Interviewer: A phenylalanine sits beside a proline in a loop of our target, a PEP-CTERM sorting domain-containing protein from Roseateles. A 70-residue minibinder lays two helices around it and across the neighbouring strands.

The target sequence is: MFNLKTLAFAAALALASQASMAASFNFNGSIDAGGPLPVQAFSGQFSFDETLLSNSGEEFLNLSAWNLLAFGNNYSFDGTDATPRAAFFDGTLLGVEVSYSASTPAVAMISSPFGVADAYLVYRTAAGLDGTGSYTISAVPEPSSWAMSLAGILALGALARRRAIGQQR

The starting binder is: GFFEFERWAEARIEQLRQRWRGLRQQLKDHPQENSPETRGQLAAIAEETRAIQRAQLVSRRAYAAWLASQ

Folding the sequences together gives this model.
Amino acid sequence: MFNLKTLAFAAALALASQASMAASFNFNGSIDAGGPLPVQAFSGQFSFDETLLSNSGEEFLNLSAWNLLAFGNNYSFDGTDATPRAAFFDGTLLGVEVSYSASTPAVAMISSPFGVADAYLVYRTAAGLDGTGSYTISAVPEPSSWAMSLAGILALGALARRRAIGQQR
Amino acid sequence: GFFEFERWAEARIEQLRQRWRGLRQQLKDHPQENSPETRGQLAAIAEETRAIQRAQLVSRRAYAAWLASQ
Repeated sequence: MFNLKTLAFAAALALASQASMAASFNFNGSIDAGGPLPVQAFSGQFSFDETLLSNSGEEFLNLSAWNLLAFGNNYSFDGTDATPRAAFFDGTLLGVEVSYSASTPAVAMISSPFGVADAYLVYRTAAGLDGTGSYTISAVPEPSSWAMSLAGILALGALARRRAIGQQR
Repeated sequence: GFFEFERWAEARIEQLRQRWRGLRQQLKDHPQENSPETRGQLAAIAEETRAIQRAQLVSRRAYAAWLASQ
């Protein structure tokens, strides 16, 4: 036996459970031609806590996760020179700030006040030769939150039906 | 005034953006020229741009507050 208050509460709980405390992003790019290393793809992911954004003015938020796959290497969060950060202005993402000198090539990711399209990667080879790369950023879609919301509503409905059947006895 | 500052700020930021993109293109074309001087120029462009953006934020907030008080 279902009622509107039970269904409305389940829907509200499902909607609240979809609110993410962390935002996740992919980046995908290519090493620029003409440098010491050949054109090749690179990619990675990063996350930060969206609730820390004031959405006003210049902000740098510590990332909670970051990784980069480049040059056949896996650059990991715990190997960074300092905690990576995401840069924002008025809540608009400007790129990430990362420095990673513990591997060869060394890498850094640099944000731009002109917008995320102007953010870029730099690298330095063991021979001390520098080059650059370009990338784009895209949000990671939430896992099937609509399907999980529906499954939650159906599970709560099944429990309510089971209780109603038991009470009839 | 507010409108004169906004016009100047928009024009200056566009000039700085073009300088930034020019230096980035130079690094793409000649990556071996990634010198401390070139990196310093990129950093200075970014710092000036951020300073102008901070001033715009203050100016816009002050103007909005003045409008609300009319």

What are we judging by?

Designer: Every structure and every effect on binding here comes from computation, with no measurement behind it. Each mutant is compared with the running best, initially the starting binder.

Interviewer: Binder Ala46, in the second helix, rests on target Pro113. What does Ala46 to Ile do?

Designer: The predicted effect is negative. Ile still touches Pro113, but binder Trp20 loses target Ser112. The extra bulk may shift the helices against the loop.

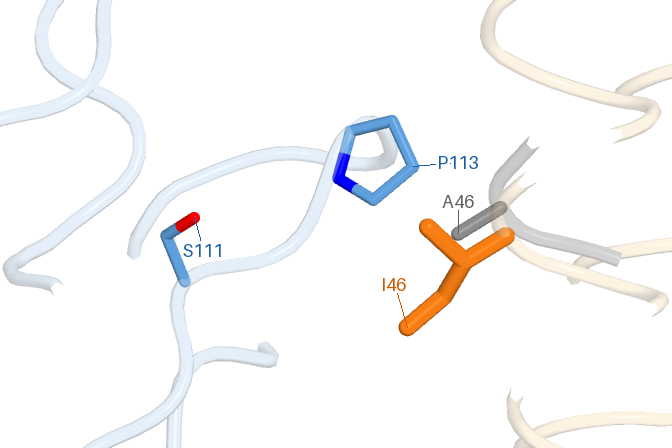
Ala46 to Ile beside target Ser111 and Pro113, with the old side chain gray, the new one orange and target residues blue. The close-ups each come from a single predicted structure, whose polar contacts are dashed; the text goes by what most predictions agree on, which may be fewer bonds.

Interviewer: Binder Trp20 lies against target Ser112, Phe114 and Tyr120, while Gln53 touches Phe89 and hydrogen-bonds to the Pro113 backbone. What about Trp20 to Leu with Gln53 to Thr?

Designer: That mutant is far less likely to bind, by the model, and has no reliable placement. Both side chains shrink, so either could leave a gap.

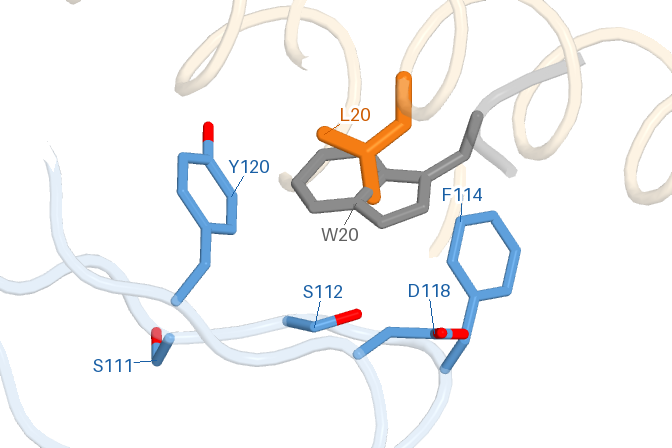
Trp20 to Leu near target Ser112, Phe114, Asp118 and Tyr120.

Interviewer: And binder Gln53 to Ile alone, at that same Phe89 and Pro113 contact?

Designer: It is expected to be a weaker binder, with an uncertain position on the target. Ile's side chain cannot donate a hydrogen bond, which may be the cost.

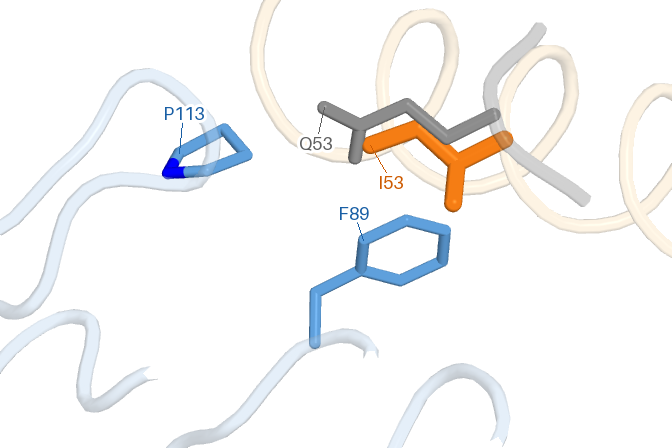
Gln53 to Ile near target Phe89 and Pro113.

Interviewer: Binder Ala46 and Arg50 both touch target Pro113, and Arg50 forms a salt bridge with Glu58. Suppose we combine Ala46 to Gly and Arg50 to Val?

Designer: The predicted effect is strongly negative, and the model cannot settle on a complex. Gly may loosen the helix, and Val cannot form the salt bridge, but their effects are inseparable here.

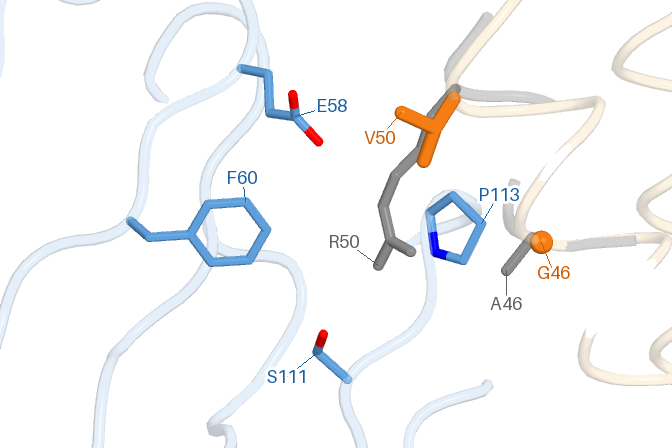
Ala46 to Gly and Arg50 to Val near target Glu58, Phe60 and Pro113.

Interviewer: Binder Arg24, in the first helix, pairs with target Asp32 and lies on Tyr120. How does Arg24 to Pro fare?

Designer: It is expected to be a much weaker binder, with no dependable docking. Pro removes the charge and probably disrupts the helix too.

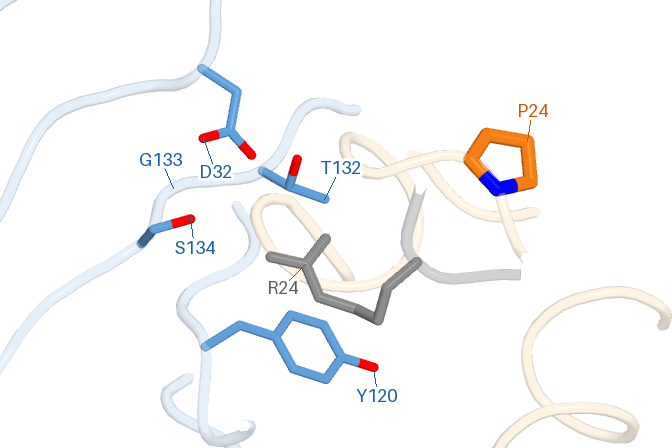
Arg24 to Pro, laid onto the earlier design's pose, near target Asp32, Tyr120 and Gly133.

Interviewer: Binder Thr49 touches target Pro113 and Phe114, next to Arg50 on Pro113 and Glu58. What of Thr49 to Trp with Arg50 to His?

Designer: By the model, this mutant is much less likely to bind, and its placement is unresolved. Trp may crowd the loop, or the shorter, mostly neutral His may fail to hold Glu58.

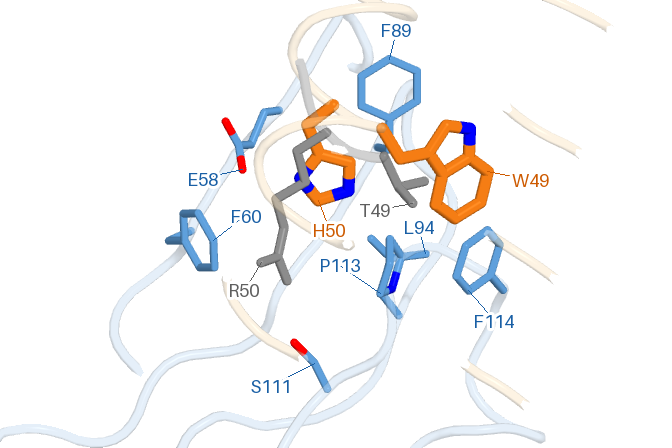
Thr49 to Trp and Arg50 to His near target Glu58, Phe89, Pro113 and Phe114.

Interviewer: Binder Arg21 makes a salt bridge to target Asp118, and Lys28 leans on Asp32. What follows from Arg21 to Thr plus Lys28 to Leu?

Designer: A large negative effect is predicted, without a trustworthy arrangement. Two positive charges facing aspartates disappear together, which plausibly explains it.

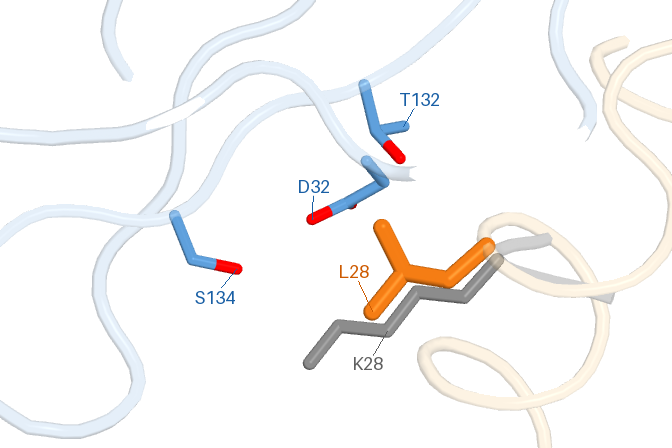
Lys28 to Leu, laid onto the earlier design's pose, near target Asp32, Thr132 and Ser134.

Interviewer: Binder Trp20 and Arg24 share target Tyr120, besides their contacts with the phenylalanine loop and Asp32. What about Trp20 to Ile and Arg24 to Val?

Designer: The mutant is expected to be a far weaker binder, and no clear binding mode emerges. These smaller, branched side chains probably cover less surface, and neither can pair with Asp32.

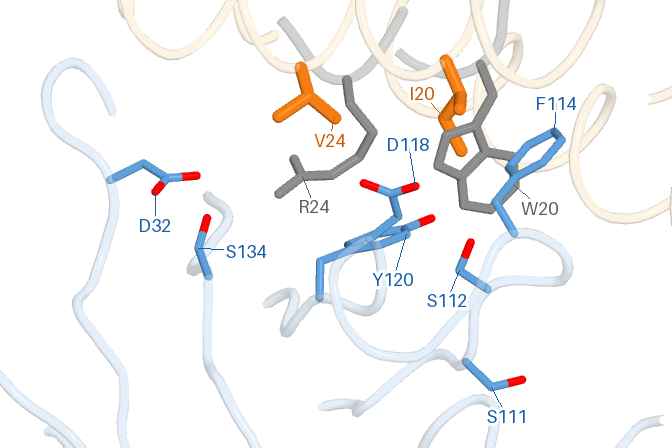
Trp20 to Ile and Arg24 to Val near target Asp32, Phe114, Asp118 and Tyr120.

Interviewer: Back at the binder residues facing target Asp118 and Asp32, how do Arg21 to Gln and Lys28 to Asp behave?

Designer: The predicted effect is sharply negative, again leaving the pose in doubt. Gln keeps polarity without charge, and the new Asp may repel target Asp32.

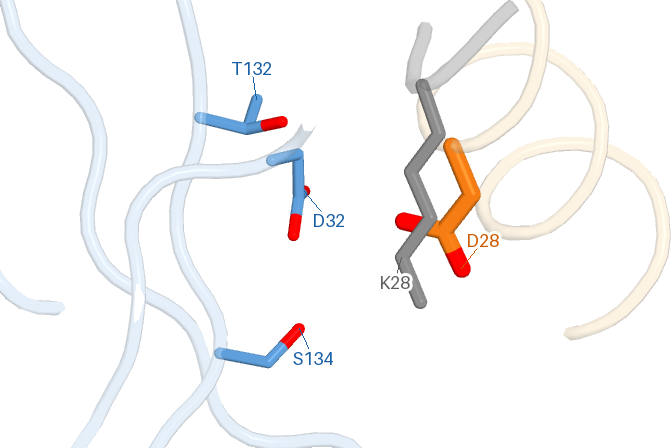
Lys28 to Asp near target Asp32, Thr132 and Ser134.

Interviewer: Binder Arg21 and Arg24 hold the salt bridges to target Asp118 and Asp32. And Arg21 to Leu with Arg24 to Lys?

Designer: It is far less likely to bind, by the model, which finds no convincing fit. Leu gives up one salt bridge, and Lys, though positive, offers fewer hydrogen bonds than Arg. Either could matter.

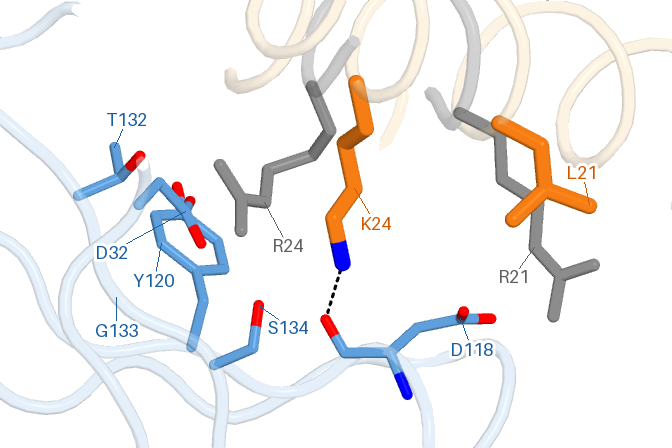
Arg21 to Leu and Arg24 to Lys near target Asp32, Asp118 and Tyr120.

Interviewer: Binder Gln32, in the loop between the helices, only grazes target Gly34, Gly35 and Pro36. What does Gln32 to Asn do?

Designer: This mutant is expected to be a stronger binder and becomes the running best. Asn rests on target Leu129 and hydrogen-bonds to the Asp130 backbone. Binder Arg24 gains a hydrogen bond to the Gly133 backbone, while binder Asn34 loses Asp130. The shorter amide seems to seat the loop against that strand.

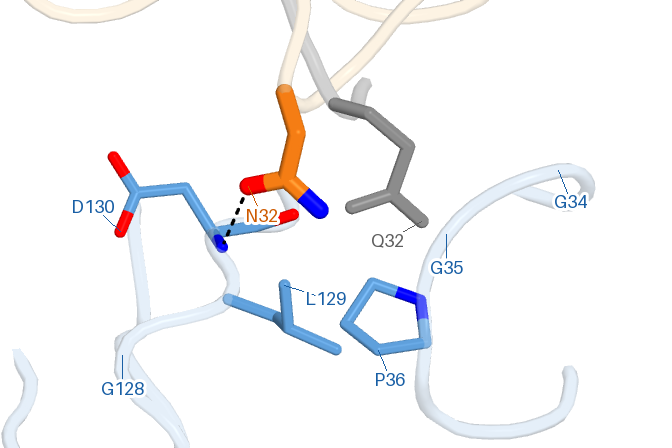
Gln32 to Asn near target Gly34, Gly35, Pro36, Leu129 and Asp130.

Interviewer: Binder Arg24 now hydrogen-bonds to target Thr132, Gly133 and Ser134, alongside its Asp32 and Tyr120 contacts. What about Arg24 to Tyr?

Designer: The predicted effect is negative. Tyr lies against Tyr120 and Thr132 and keeps the Gly133 bond, and binder Arg21 settles against Asp118. But the Asp32 salt bridge and the bonds to Thr132 and Ser134 go, and packing apparently cannot replace them.

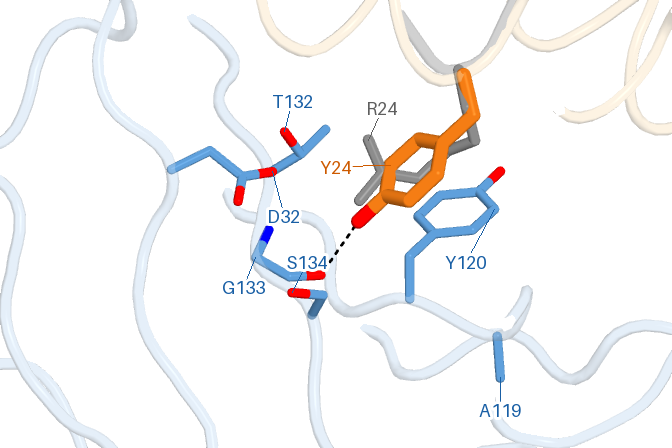
Arg24 to Tyr near target Asp32, Tyr120, Thr132, Gly133 and Ser134.

Interviewer: Binder Arg17 touches target Phe114, and Thr49 touches both Pro113 and Phe114. How do Arg17 to Met and Thr49 to Val fare together?

Designer: The mutant is more likely to bind, by the model, so both substitutions join the running best. Each keeps its partners, and nonpolar side chains probably suit those rings better, though neither earns sole credit. Binder Leu27 gains target Tyr120, Pro31 gains Asp130, and Arg50 packs against Glu58 while leaving Pro113. Binder Leu16 loses Phe114, and Arg61 loses its bond to Ser56.

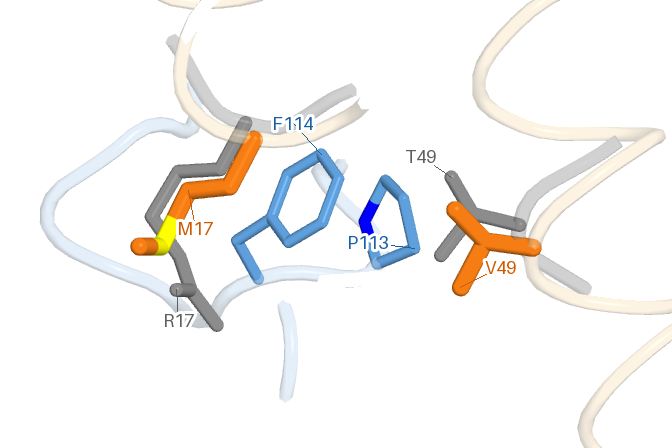
Arg17 to Met and Thr49 to Val beside target Pro113 and Phe114.

Interviewer: Binder Ser35, at the start of the second helix, hydrogen-bonds to target Asp130. What happens with Ser35 to Glu?

Designer: A much weaker binder is expected. Glu puts a negative charge beside Asp130, and repulsion probably shifts the interface. Binder Trp20, Leu27 and Pro31 lose target Asp118, Thr132 and Asp130, respectively, although Leu57 reaches Phe89.

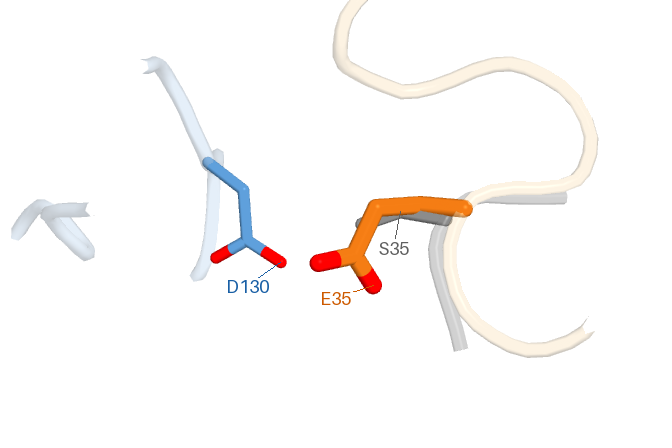
Ser35 to Glu beside target Asp130.

Interviewer: Binder Pro31 nestles against target Gly34, Asp130 and Gly131, while Arg61 just brushes Ser56. What of Pro31 to Thr with Arg61 to Val?

Designer: The predicted effect is large and negative. Neither new residue keeps a consistent target contact, and binder Asn32 loses Leu129 and Asp130. Pro may have been shaping the loop, although this pair cannot establish that.

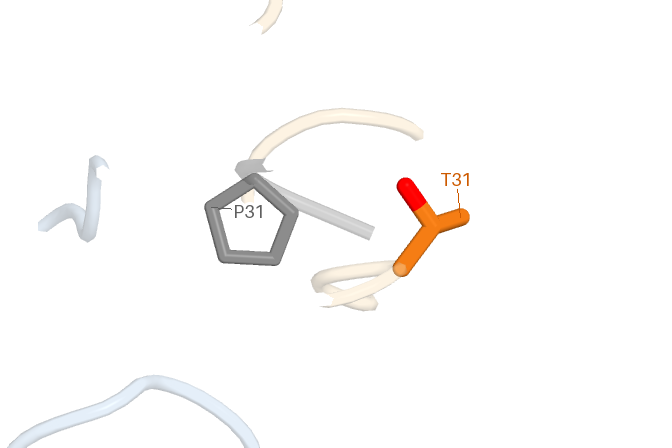
Pro31 to Thr, with the old binder laid onto the new pose and no target residue close enough to draw.

Interviewer: Binder Pro36 has no lasting target contact, and Gln53 at this stage rests only on Phe89. What about Pro36 to Glu and Gln53 to Arg?

Designer: That is expected to be a stronger binder, and it becomes the running best. Arg keeps Phe89 and restores the hydrogen bond to the Pro113 backbone. Binder Trp20 gains one to the Asp118 backbone, while Arg24 loses its bond to Ser134. A long hydrogen-bond donor seems to suit position 53. Glu36 stays off the target, so contacts cannot explain any contribution it makes.

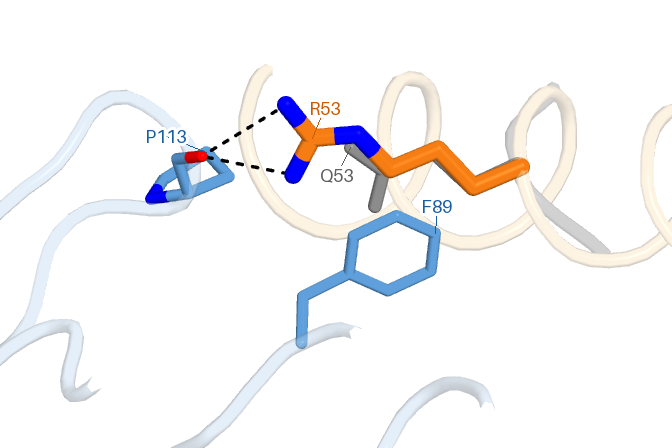
Gln53 to Arg beside target Phe89 and Pro113.

Interviewer: Binder Arg39 touches target Val122 and pairs with Asp130, close to the like charge of target Arg124. Binder Val49 sits on Pro113 and Phe114. What do Arg39 to Ile and Val49 to Thr do?

Designer: The mutant is less likely to bind, by the model. Ile only skims Tyr120, while Thr keeps both loop contacts. Losing the salt bridge, or returning a hydroxyl to the nonpolar patch, may outweigh any relief from repulsion.

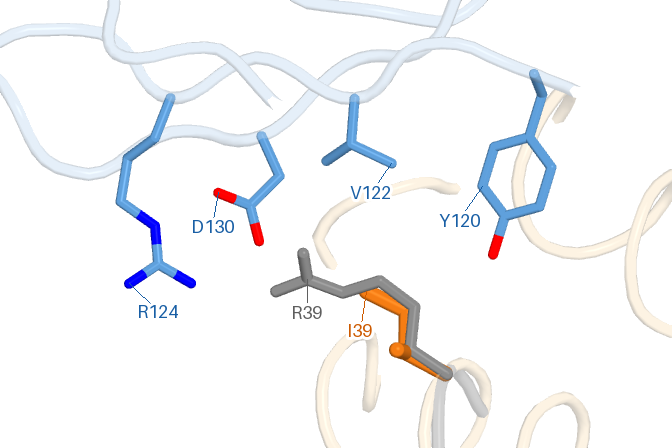
Arg39 to Ile near target Tyr120, Val122, Arg124 and Asp130.

Interviewer: Which design comes out best overall?

Designer: The one carrying Arg17 to Met, Gln32 to Asn, Pro36 to Glu, Thr49 to Val and Gln53 to Arg. It is expected to be a much stronger binder than the start, with a confidently modelled interface.

Its sequence is: GFFEFERWAEARIEQLMQRWRGLRQQLKDHPNENSEETRGQLAAIAEEVRAIRRAQLVSRRAYAAWLASQ

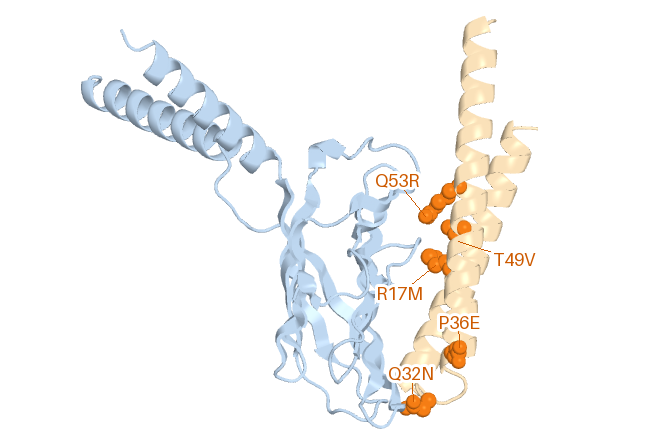
The final complex, with the target pale blue, the binder pale orange and side chains that differ from the start as orange spheres.

Interviewer: So what does this target want from a binder?

Designer: The predictions favor a nonpolar cradle for target Pro113 and Phe114, made of binder Met17, Trp20, Ile45, a small Ala46 and Val49. Around it they favor positive side chains facing target acids: Arg21 at Asp118, Arg24 and Lys28 at Asp32, Arg39 at Asp130, and Arg50 and Arg54 at Glu58. Position 53 appears to want a long donor reaching the Pro113 backbone, and binder Pro31, Asn32 and Ser35 suit the strand around target Asp130.

They disfavor acids beside target aspartates, extra bulk at binder positions 46 and 49, a smaller residue at 20, and replacing Arg24. Much of this rests on paired substitutions, so the evidence is clearest for the positions changed singly: 24, 32, 35, 46 and 53.